The surface covered here is a patch of strands, and the loop joining them, on an HTH arsR-type domain-containing protein from Gordonia. The binder is an antibody Fv with a heavy chain (HC) and a light chain (LC), each numbered sequentially. Every structure and every effect on binding comes from computation, not experiment.

Target sequence: MSDFDADSWAARFTLLSDPTRLRLVAEMHAHPGSTVAELAAAIGITENAASQSIRALRDQGWVRSEKMGRMVHYEVVGDAIVHRILHDIIGVGHISPAHGHDHAHP

Starting binder: VH: EVKLEESGGGLVQPGGSLKLSCAASGFTFSDYGMSWVRQTPDKRLELVAATAGKVSKSYYPDSVKGRFTISRDRAKNTLYLQMSSLKSEDTAMYYCTRSDYGSIDGEFYWGQGTLVTVSA VL: DIVMTQSQKFMSTSVGDRVTVTCKASQNVEDELAWYQQKPGQSPKGLIYSATNRMSGVPDRFIGSGSGTDFTLTISNVQSGDLAEYFCQQYYDMPETFGAGTKLELK

This is the structural model for those sequences.
Amino acid sequence: MSDFDADSWAARFTLLSDPTRLRLVAEMHAHPGSTVAELAAAIGITENAASQSIRALRDQGWVRSEKMGRMVHYEVVGDAIVHRILHDIIGVGHISPAHGHDHAHP
Amino acid sequence: EVKLEESGGGLVQPGGSLKLSCAASGFTFSDYGMSWVRQTPDKRLELVAATAGKVSKSYYPDSVKGRFTISRDRAKNTLYLQMSSLKSEDTAMYYCTRSDYGSIDGEFYWGQGTLVTVSA
Amino acid sequence: DIVMTQSQKFMSTSVGDRVTVTCKASQNVEDELAWYQQKPGQSPKGLIYSATNRMSGVPDRFIGSGSGTDFTLTISNVQSGDLAEYFCQQYYDMPETFGAGTKLELK
């Protein structure tokens, strides 16, 4: 693949090696346009922790943001490759062992 | 120069549907929030739909929620307002606006408007 | 919703005069306030944004002032072309809301 930038993608994936940042990205993927308060509440962390993780995700090109009224809204970037990667990770229904009740996927 | 040009207005019966279009030029369409604002016959101005530029967030006041849908075609630089279940109180001039919430310049632009008349 | 009140529906003036249009918000909107001019048969035209900043091409005789809840648009040296309706709008919180307008008439 011409123009493949392994260094850039390695940095982007290194950022996702954190379970909190993965949960934030998954929540944003399911609920585009969420605020920091909504994201923090949804995954059970403080707004400060959510804000720090979201800033890192935005800086590495996973997330974009926009202010509308008083609130800033966050969404996974519109990149088709990013959406396919996240859809495959989240959309196949592969659940951590903690969820226990879903059937196994191949 | 920023240019907004609405179309698609007309006469429609109560309960009917209509789709408005707004052709946008002179700015990076995908970067800016856009809105539809209507002016009723008594000259009052009212937001009826807004959508963010970069994220998929939209707002509708209760008076139109569930009946109106704002959308955009980024390839065509065109904003839409799909209206359904129209009522006589929806009669107004509908303006396409570029709103720039929190941007550096904060400038606002209006199209020339398109008239929607809902009458039996 | 934030209510924007323009207490004067009509204001009479003469060419060359100075006139002040007022707008009051029901809560603090900081400086996120715009002013529009609308002439008969035309769409609204932006005059002022961020309470005090003139849009490109707006004459210096249009002066926006205020912050928080109390805002004014002052038109000095009124000209016949300034006889129009003037609206304020807050964009501090969704939904953005508008004053009912003040019509400037020649006395």
């Amino acid at each position: 693949m011409s123009d493949f930038d392994a260094d850039s993608w390695a940095a982007r994936f290194t950022l996702l090696s954190d379970p909190t940042r993965l949960r934030l990205v998954a929540e944003m993927h399911a609920h585009p346009g969420s605020t920091v308060a909504e994201l923090a509440a949804a995954i059970g962390i403080t707004e400060n922790a959510a804000s720090q993780s979201i800033r890192a995700l935005r800086d590495q090109g996973w997330v974009r943001s926009e202010k509308m009224g008083r609130m800033v809204h966050y969404e996974v970037v519109g990149d088709a490759i990013v959406h396919r990667i996240l859809h495959d990770i989240i959309g196949v229904g592969h659940i951590s062992p903690a969820h226990g009740h879903d059937h196994a996927h191949p | 120069e920023v240019k907004l040009e609405e179309s698609g207005g007309g006469l429609v019966q109560p309960g009917g549907s209509l789709k408005l279009s707004c052709a946008a030029s002179g700015f990076t369409f995908s970067d800016y929030g856009m809105s539809w604002v209507r002016q009723t016959p008594d000259k009052r101005l009212e937001l009826v739909a807004a959508t963010a530029g970069k994220v998929s967030k939209s707002y509708y006041p209760d008076s139109v929620k569930g009946r109106f849908t704002i959308s955009r075609d980024r390839a065509k630089n065109t904003l839409y307002l799909q209206m359904s279940s129209l009522k006589s109180e929806d009669t107004a001039m509908y303006y396409c606006t570029r709103s720039d919430y929190g941007s550096i310049d904060g400038e606002f632009y209006w199209g020339q408007g398109t008239l929607v008349t809902v009458s039996a | 919703d934030i209510v924007m009140t323009q207490s004067q529906k009509f204001m009479s003036t003469s060419v060359g005069d100075r006139v002040t249009v007022t707008c009051k918000a029901s809560q603090n909107v900081e400086d996120e306030l715009a002013w529009y001019q609308q002439k008969p048969g035309q769409s609204p035209k932006g005059l002022i944004y961020s309470a005090t900043n003139r849009m490109s091409g707006v004459p210096d005789r249009f002066i926006g002032s205020g912050s928080g809840t109390d805002f004014t648009l002052t038109i000095s040296n009124v000209q016949s072309g300034d006889l129009a309706e003037y609206f304020c709008q807050q964009y501090y919180d969704m939904p953005e809301t508008f004053g009912a307008g003040t019509k400037l008439e020649l006395k």

HC CDR-H2 lies along target residues R64 to M68 and reaches H73 and E75, while LC residues meet target K67 to R70. Each variant is made from, and compared with, the reference: the best design so far.

Problem: HC G33 in CDR-H1 grazes target E66, HC G53 in CDR-H2 forms a backbone hydrogen bond to it, and LC E32 in CDR-L1 forms a salt bridge with target K67. Would HC G33F, HC G53L and LC E32D disrupt binding?

Solution: Yes, predicted binding is severely disrupted, and no reliable pose emerges. Bulky replacements for glycine may crowd the target strand, or the shorter aspartate may miss the lysine.

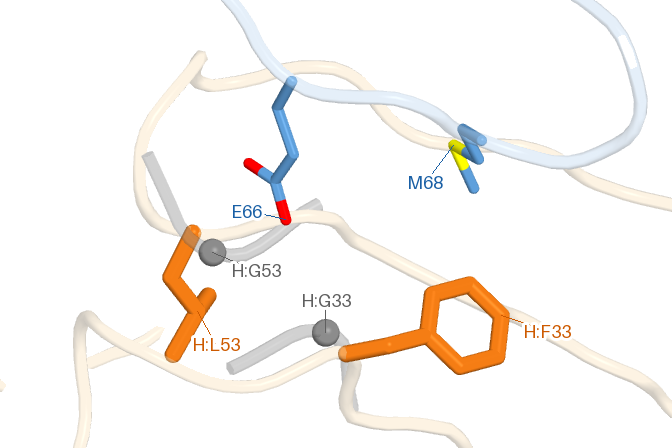
HC G53L and G33F near target E66 and M68, with old side chains gray, new ones orange and target residues blue. Here and below, any dashes link polar atoms that lie close in one sampled model; the description keeps to bonds found in a majority of the models.

Problem: HC A52 in CDR-H2 rests against target E66, and HC Y101 in CDR-H3 brushes target K67 and G69. Do HC A52L and Y101P tend to improve or spoil binding?

Solution: They improve predicted binding, and the variant becomes the reference. HC L52 packs against target E66, M68 and H73, while HC P101 makes no lasting contact. HC Y59 gains packing on target M68, though HC K57 loses it and HC K54 stops packing on target E66. Leucine plausibly fills space that alanine leaves empty, but proline may also contribute.

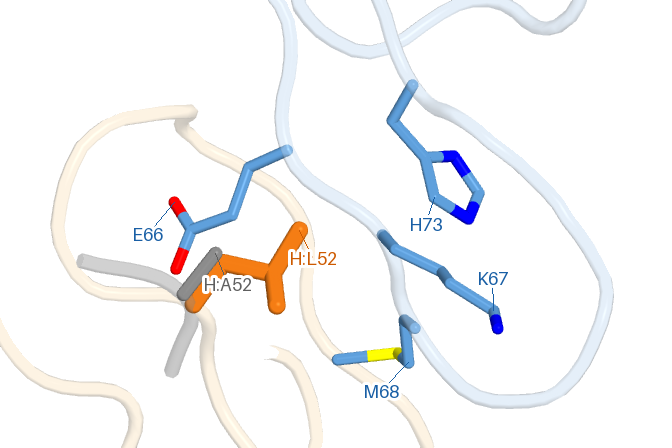
HC A52L with target E66, K67, M68 and H73.

Problem: HC G33 only skims target E66. How does predicted affinity change with HC G33D?

Solution: It falls steeply, and the complex cannot be modelled with confidence. There may be little room for a side chain here, which would also fit the phenylalanine variant, and aspartate brings a negative charge near the target's glutamate.

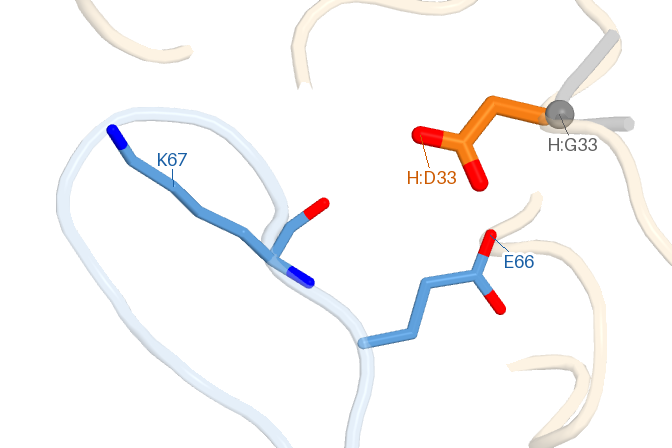
HC G33D beside target E66 and K67.

Problem: HC G53 bonds to target E66 through its backbone, and LC Y92 and D93 in CDR-L3 lie against target R70. Would HC G53Y, LC Y92F and LC D93S disrupt binding?

Solution: Yes, the predicted loss is large, with no dependable pose. Tyrosine may not fit where glycine sits, and the LC mutations remove a hydroxyl and a negative charge beside the arginine. Any of these could matter.

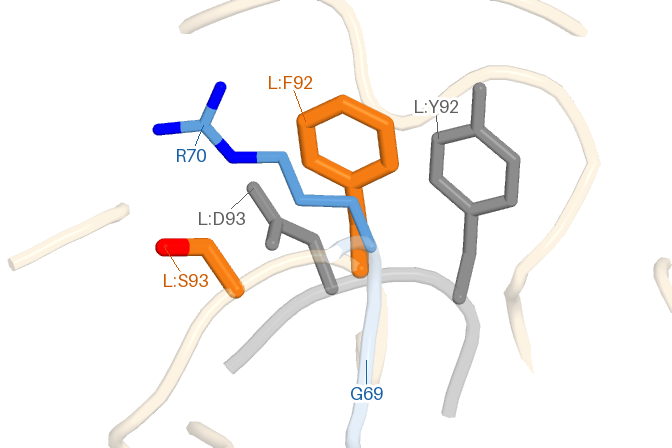
LC Y92F and D93S near target G69 and R70.

Problem: LC Y92 and D93 both pack against target R70. Can you tell me whether LC Y92F with D93R improves or spoils binding?

Solution: The pair badly spoils predicted binding and leaves the pose uncertain. Placing arginine next to the target's arginine may cause repulsion. However, LC Y92F is shared with the previous variant and cannot be cleared.

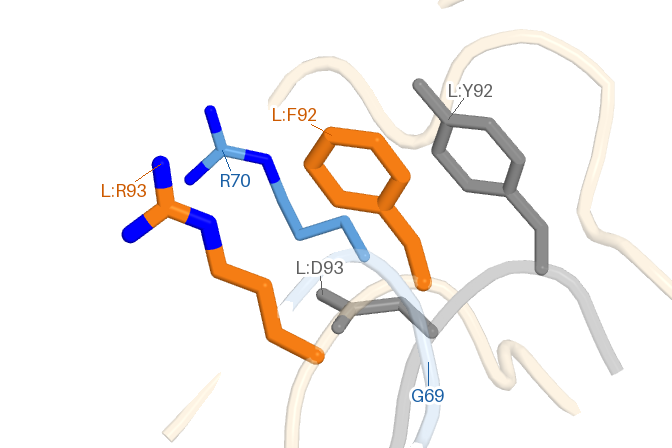
LC Y92F and D93R near target G69 and R70.

Problem: HC L52 contacts target E66, M68 and H73, and HC Y59 in CDR-H2 also leans on target M68. What happens to predicted affinity with HC L52Q and Y59E?

Solution: It drops sharply, and no convincing pose is found. Both mutations put polar groups around the methionine, probably weakening a hydrophobic cluster.

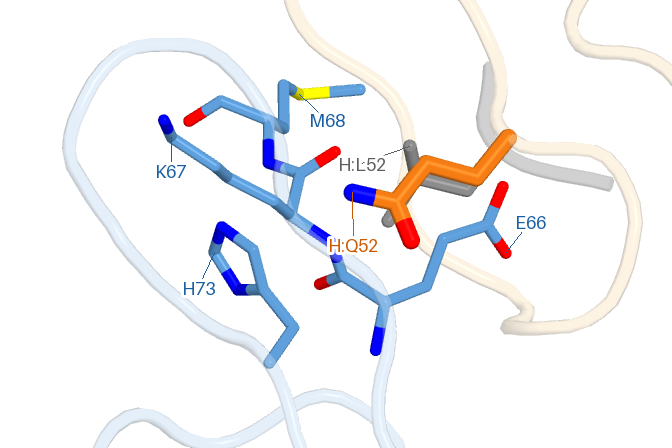
HC L52Q with target E66, K67, M68 and H73.

Problem: In CDR-H2, HC A50 just reaches target M68, and HC K54 makes backbone hydrogen bonds to target R64 and E66. Would HC A50Y and K54Y disrupt binding?

Solution: Yes, predicted binding weakens, and the pose is unreliable. Backbone bonds need no particular side chain, but a large ring at either position might displace the loop that makes them.

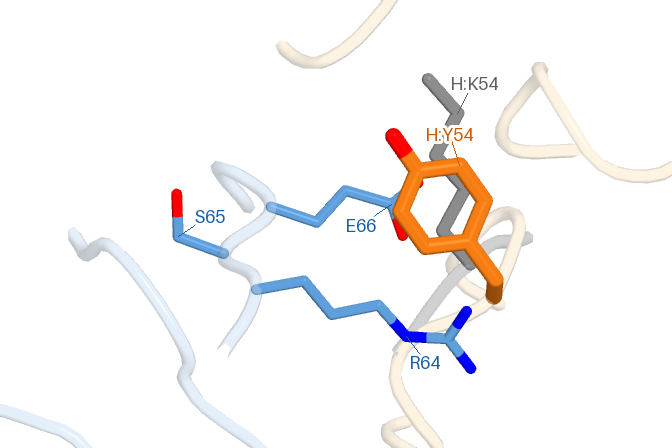
HC K54Y beside target R64, S65 and E66.

Problem: HC L52 packs against target E66, M68 and H73. HC V55 in CDR-H2 touches target S65, E66, H73 and E75, with a backbone hydrogen bond to E66. Do HC L52V and V55L help or harm binding?

Solution: They do great harm to predicted binding, leaving no trustworthy pose. Both positions stay hydrophobic, so shape is the likely issue: valine may reach too little, or leucine too far.

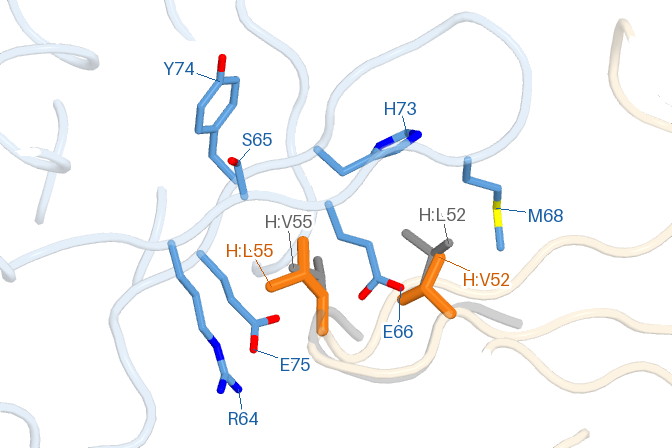
HC V55L and L52V with target R64, S65, E66, M68, H73 and E75.

Problem: HC S58 in CDR-H2 grazes target M68, and LC D93 rests on target R70. How does predicted affinity respond to HC S58V and LC D93H?

Solution: It falls. HC V58 and LC H93 keep much the same contacts, HC K57 regains packing on target M68, and LC Y92 adds a backbone-to-backbone hydrogen bond with target R70. These contacts do not explain the decline, though losing the negative charge near the arginine might.

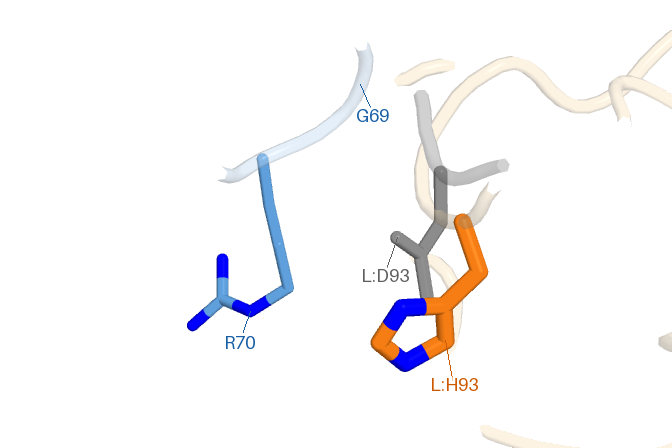
LC D93H near target G69 and R70.

Problem: HC K57 in CDR-H2 lies against target H73. Would HC K57Y disrupt binding?

Solution: No, it enhances predicted binding, and this variant is the new reference. HC Y57 packs against both target M68 and H73. HC A50 now also packs on that methionine, and LC Y92 gains a backbone-to-backbone hydrogen bond with target R70. A broad aromatic ring probably covers methionine and histidine better than a flexible, charged lysine.

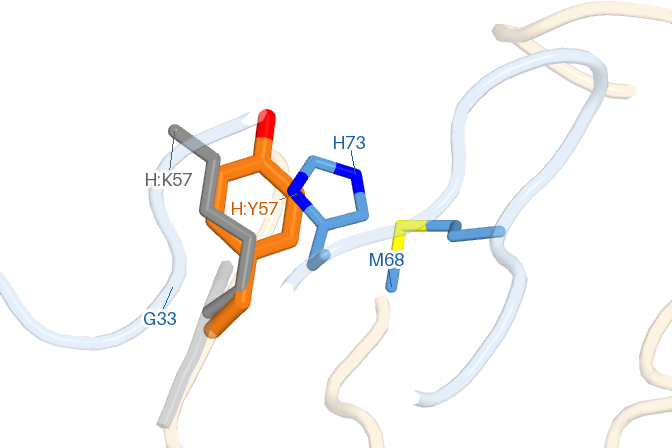
HC K57Y with target G33, M68 and H73.

Problem: HC S56 in CDR-H2 hydrogen-bonds to target E75 through backbone and side chain, and HC I104 in CDR-H3 has no stable target contact. LC Y92 packs on target R70 and bonds to its backbone. Do HC S56H, HC I104T and LC Y92N improve or spoil binding?

Solution: They improve predicted binding, and all three pass into the reference. HC H56 keeps the bonds to target E75, and HC T104 still makes no lasting contact. LC N92 keeps the backbone bond and trades packing for a further hydrogen bond to target R70, while LC D93 gains a salt bridge with that arginine. Better polar pairing there may help, but no mutation is isolated.

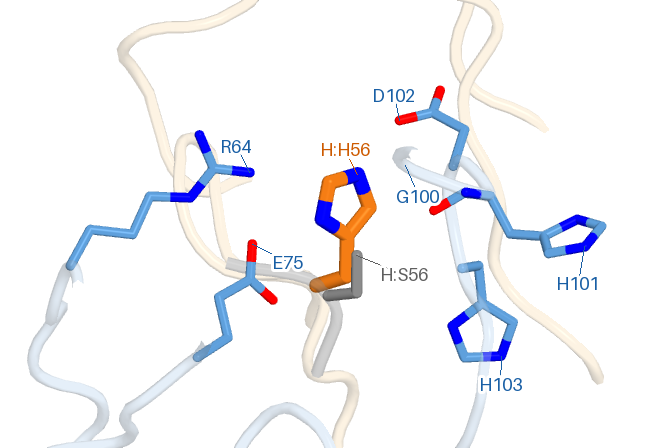
HC S56H near target R64, E75 and G100 to H103.

Problem: HC L52 sits against target E66, M68 and H73, and the backbone of HC G53 bonds to target E66. What is the change in predicted affinity from HC L52N and G53N?

Solution: It falls a long way. HC N53 keeps the backbone bond, but HC N52 packs only on target E66 and M68, losing H73, and HC Y59 leaves target M68. Polar asparagine seems a poor substitute for leucine in this cluster, though replacing the glycine may also strain the loop.

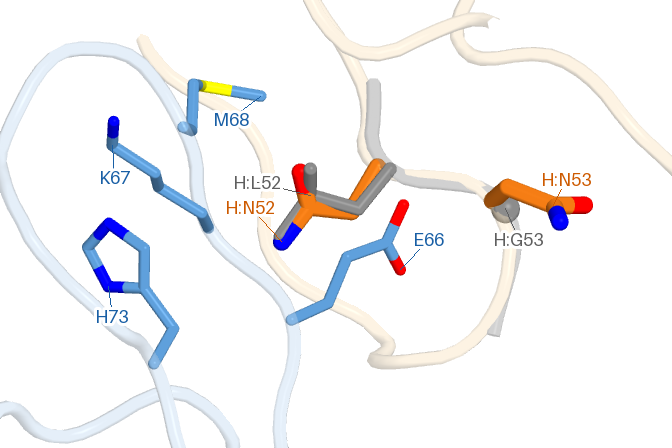
HC L52N and G53N with target E66, K67, M68 and H73.

Problem: LC E96 in CDR-L3 has no persistent contact with the target. Would LC E96S disrupt binding?

Solution: No, predicted binding looks undisturbed, and the reference is kept. Serine makes no steady contact either, so this side chain probably contributes little.

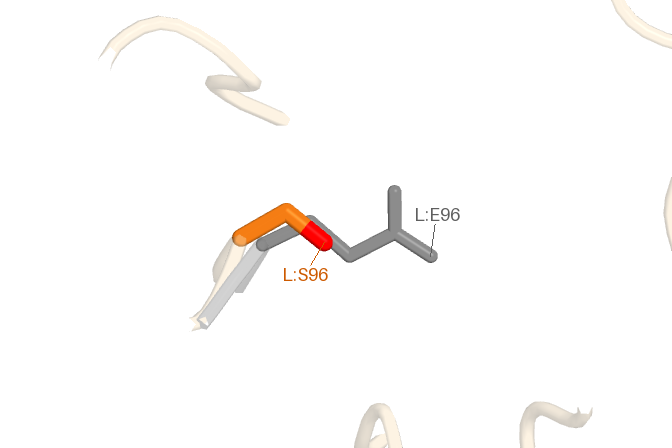
LC E96S, with no target residue close enough to draw.

Problem: HC L52 packs against target E66, M68 and H73, HC H56 hydrogen-bonds to target E75, and HC S58 now lacks a stable contact. Do HC L52Y, H56D and S58Y tend to improve or spoil binding?

Solution: They spoil predicted binding severely, and no credible pose results. Aspartate may repel the target's glutamate, and either tyrosine may be too large for its place.

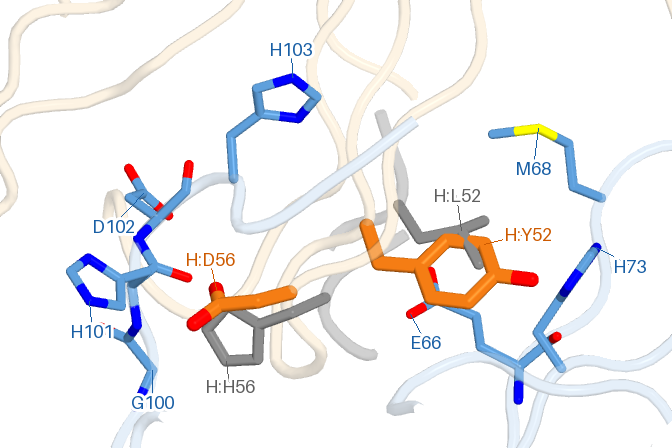
HC L52Y and H56D near target E66, M68, H73 and G100 to H103.

Problem: LC N92 hydrogen-bonds to target R70 through both backbone and side chain. How does LC N92Q affect predicted affinity?

Solution: It holds about steady, so the reference stands. LC Q92 keeps only the backbone bond. This suggests that asparagine's side-chain bond adds little and is unlikely to explain the earlier gain by itself.

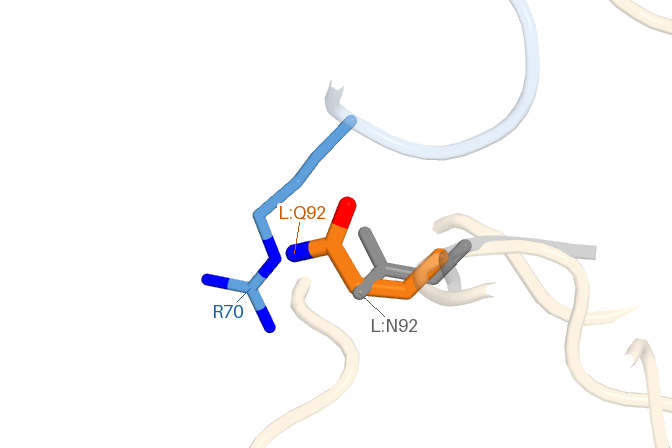
LC N92Q beside target R70.

Problem: HC T51 in CDR-H2 brushes target M68, and HC S58 makes no lasting contact. Would HC T51D and S58L disrupt binding?

Solution: Yes, predicted binding is greatly weakened, with no reliable pose. The sparse original contacts do not account for this. Added charge or bulk might distort CDR-H2.

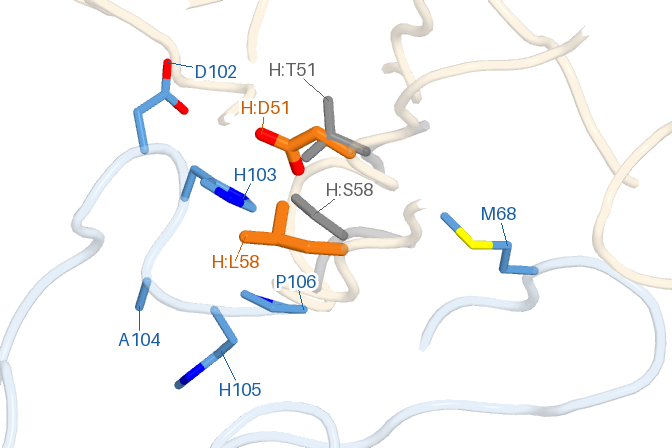
HC S58L and T51D near target M68 and D102 to P106.

The best design overall carries HC A52L, S56H, K57Y, Y101P and I104T, plus LC Y92N. Its predicted binding is far better than that of the starting binder, and its modelled interface is moderately confident.

Final binder: VH: EVKLEESGGGLVQPGGSLKLSCAASGFTFSDYGMSWVRQTPDKRLELVAATLGKVHYSYYPDSVKGRFTISRDRAKNTLYLQMSSLKSEDTAMYYCTRSDPGSTDGEFYWGQGTLVTVSA VL: DIVMTQSQKFMSTSVGDRVTVTCKASQNVEDELAWYQQKPGQSPKGLIYSATNRMSGVPDRFIGSGSGTDFTLTISNVQSGDLAEYFCQQYNDMPETFGAGTKLELK

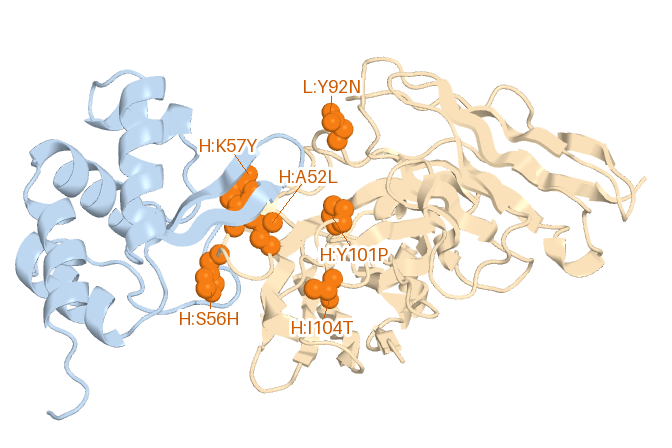
The final complex, with the target pale blue, the binder pale orange and side chains that differ from the start as orange spheres.

The predictions favor a CDR-H2 that grips the target strand through the backbones of HC G53, K54 and V55, with HC V55 packed closely and a hydrogen-bond donor at HC 56 facing target E75. Around target M68 and H73 they favor nonpolar and aromatic cover: leucine at HC 52 and tyrosine at HC 57, supported by HC A50, HC Y59 and LC M94. HC K57Y is the one gain traced to a single mutation.

At the target's basic residues, the favored design keeps LC E32 opposite K67 and LC D93 opposite R70. Either asparagine or glutamine serves at LC 92, and LC 96 tolerates serine.

The clearest thing to avoid is aspartate in place of HC G33. The predictions also discourage replacing HC G53 or L52, enlarging HC S58 and removing the acid at LC 93, although those mutations appear only in combinations and their individual costs remain uncertain.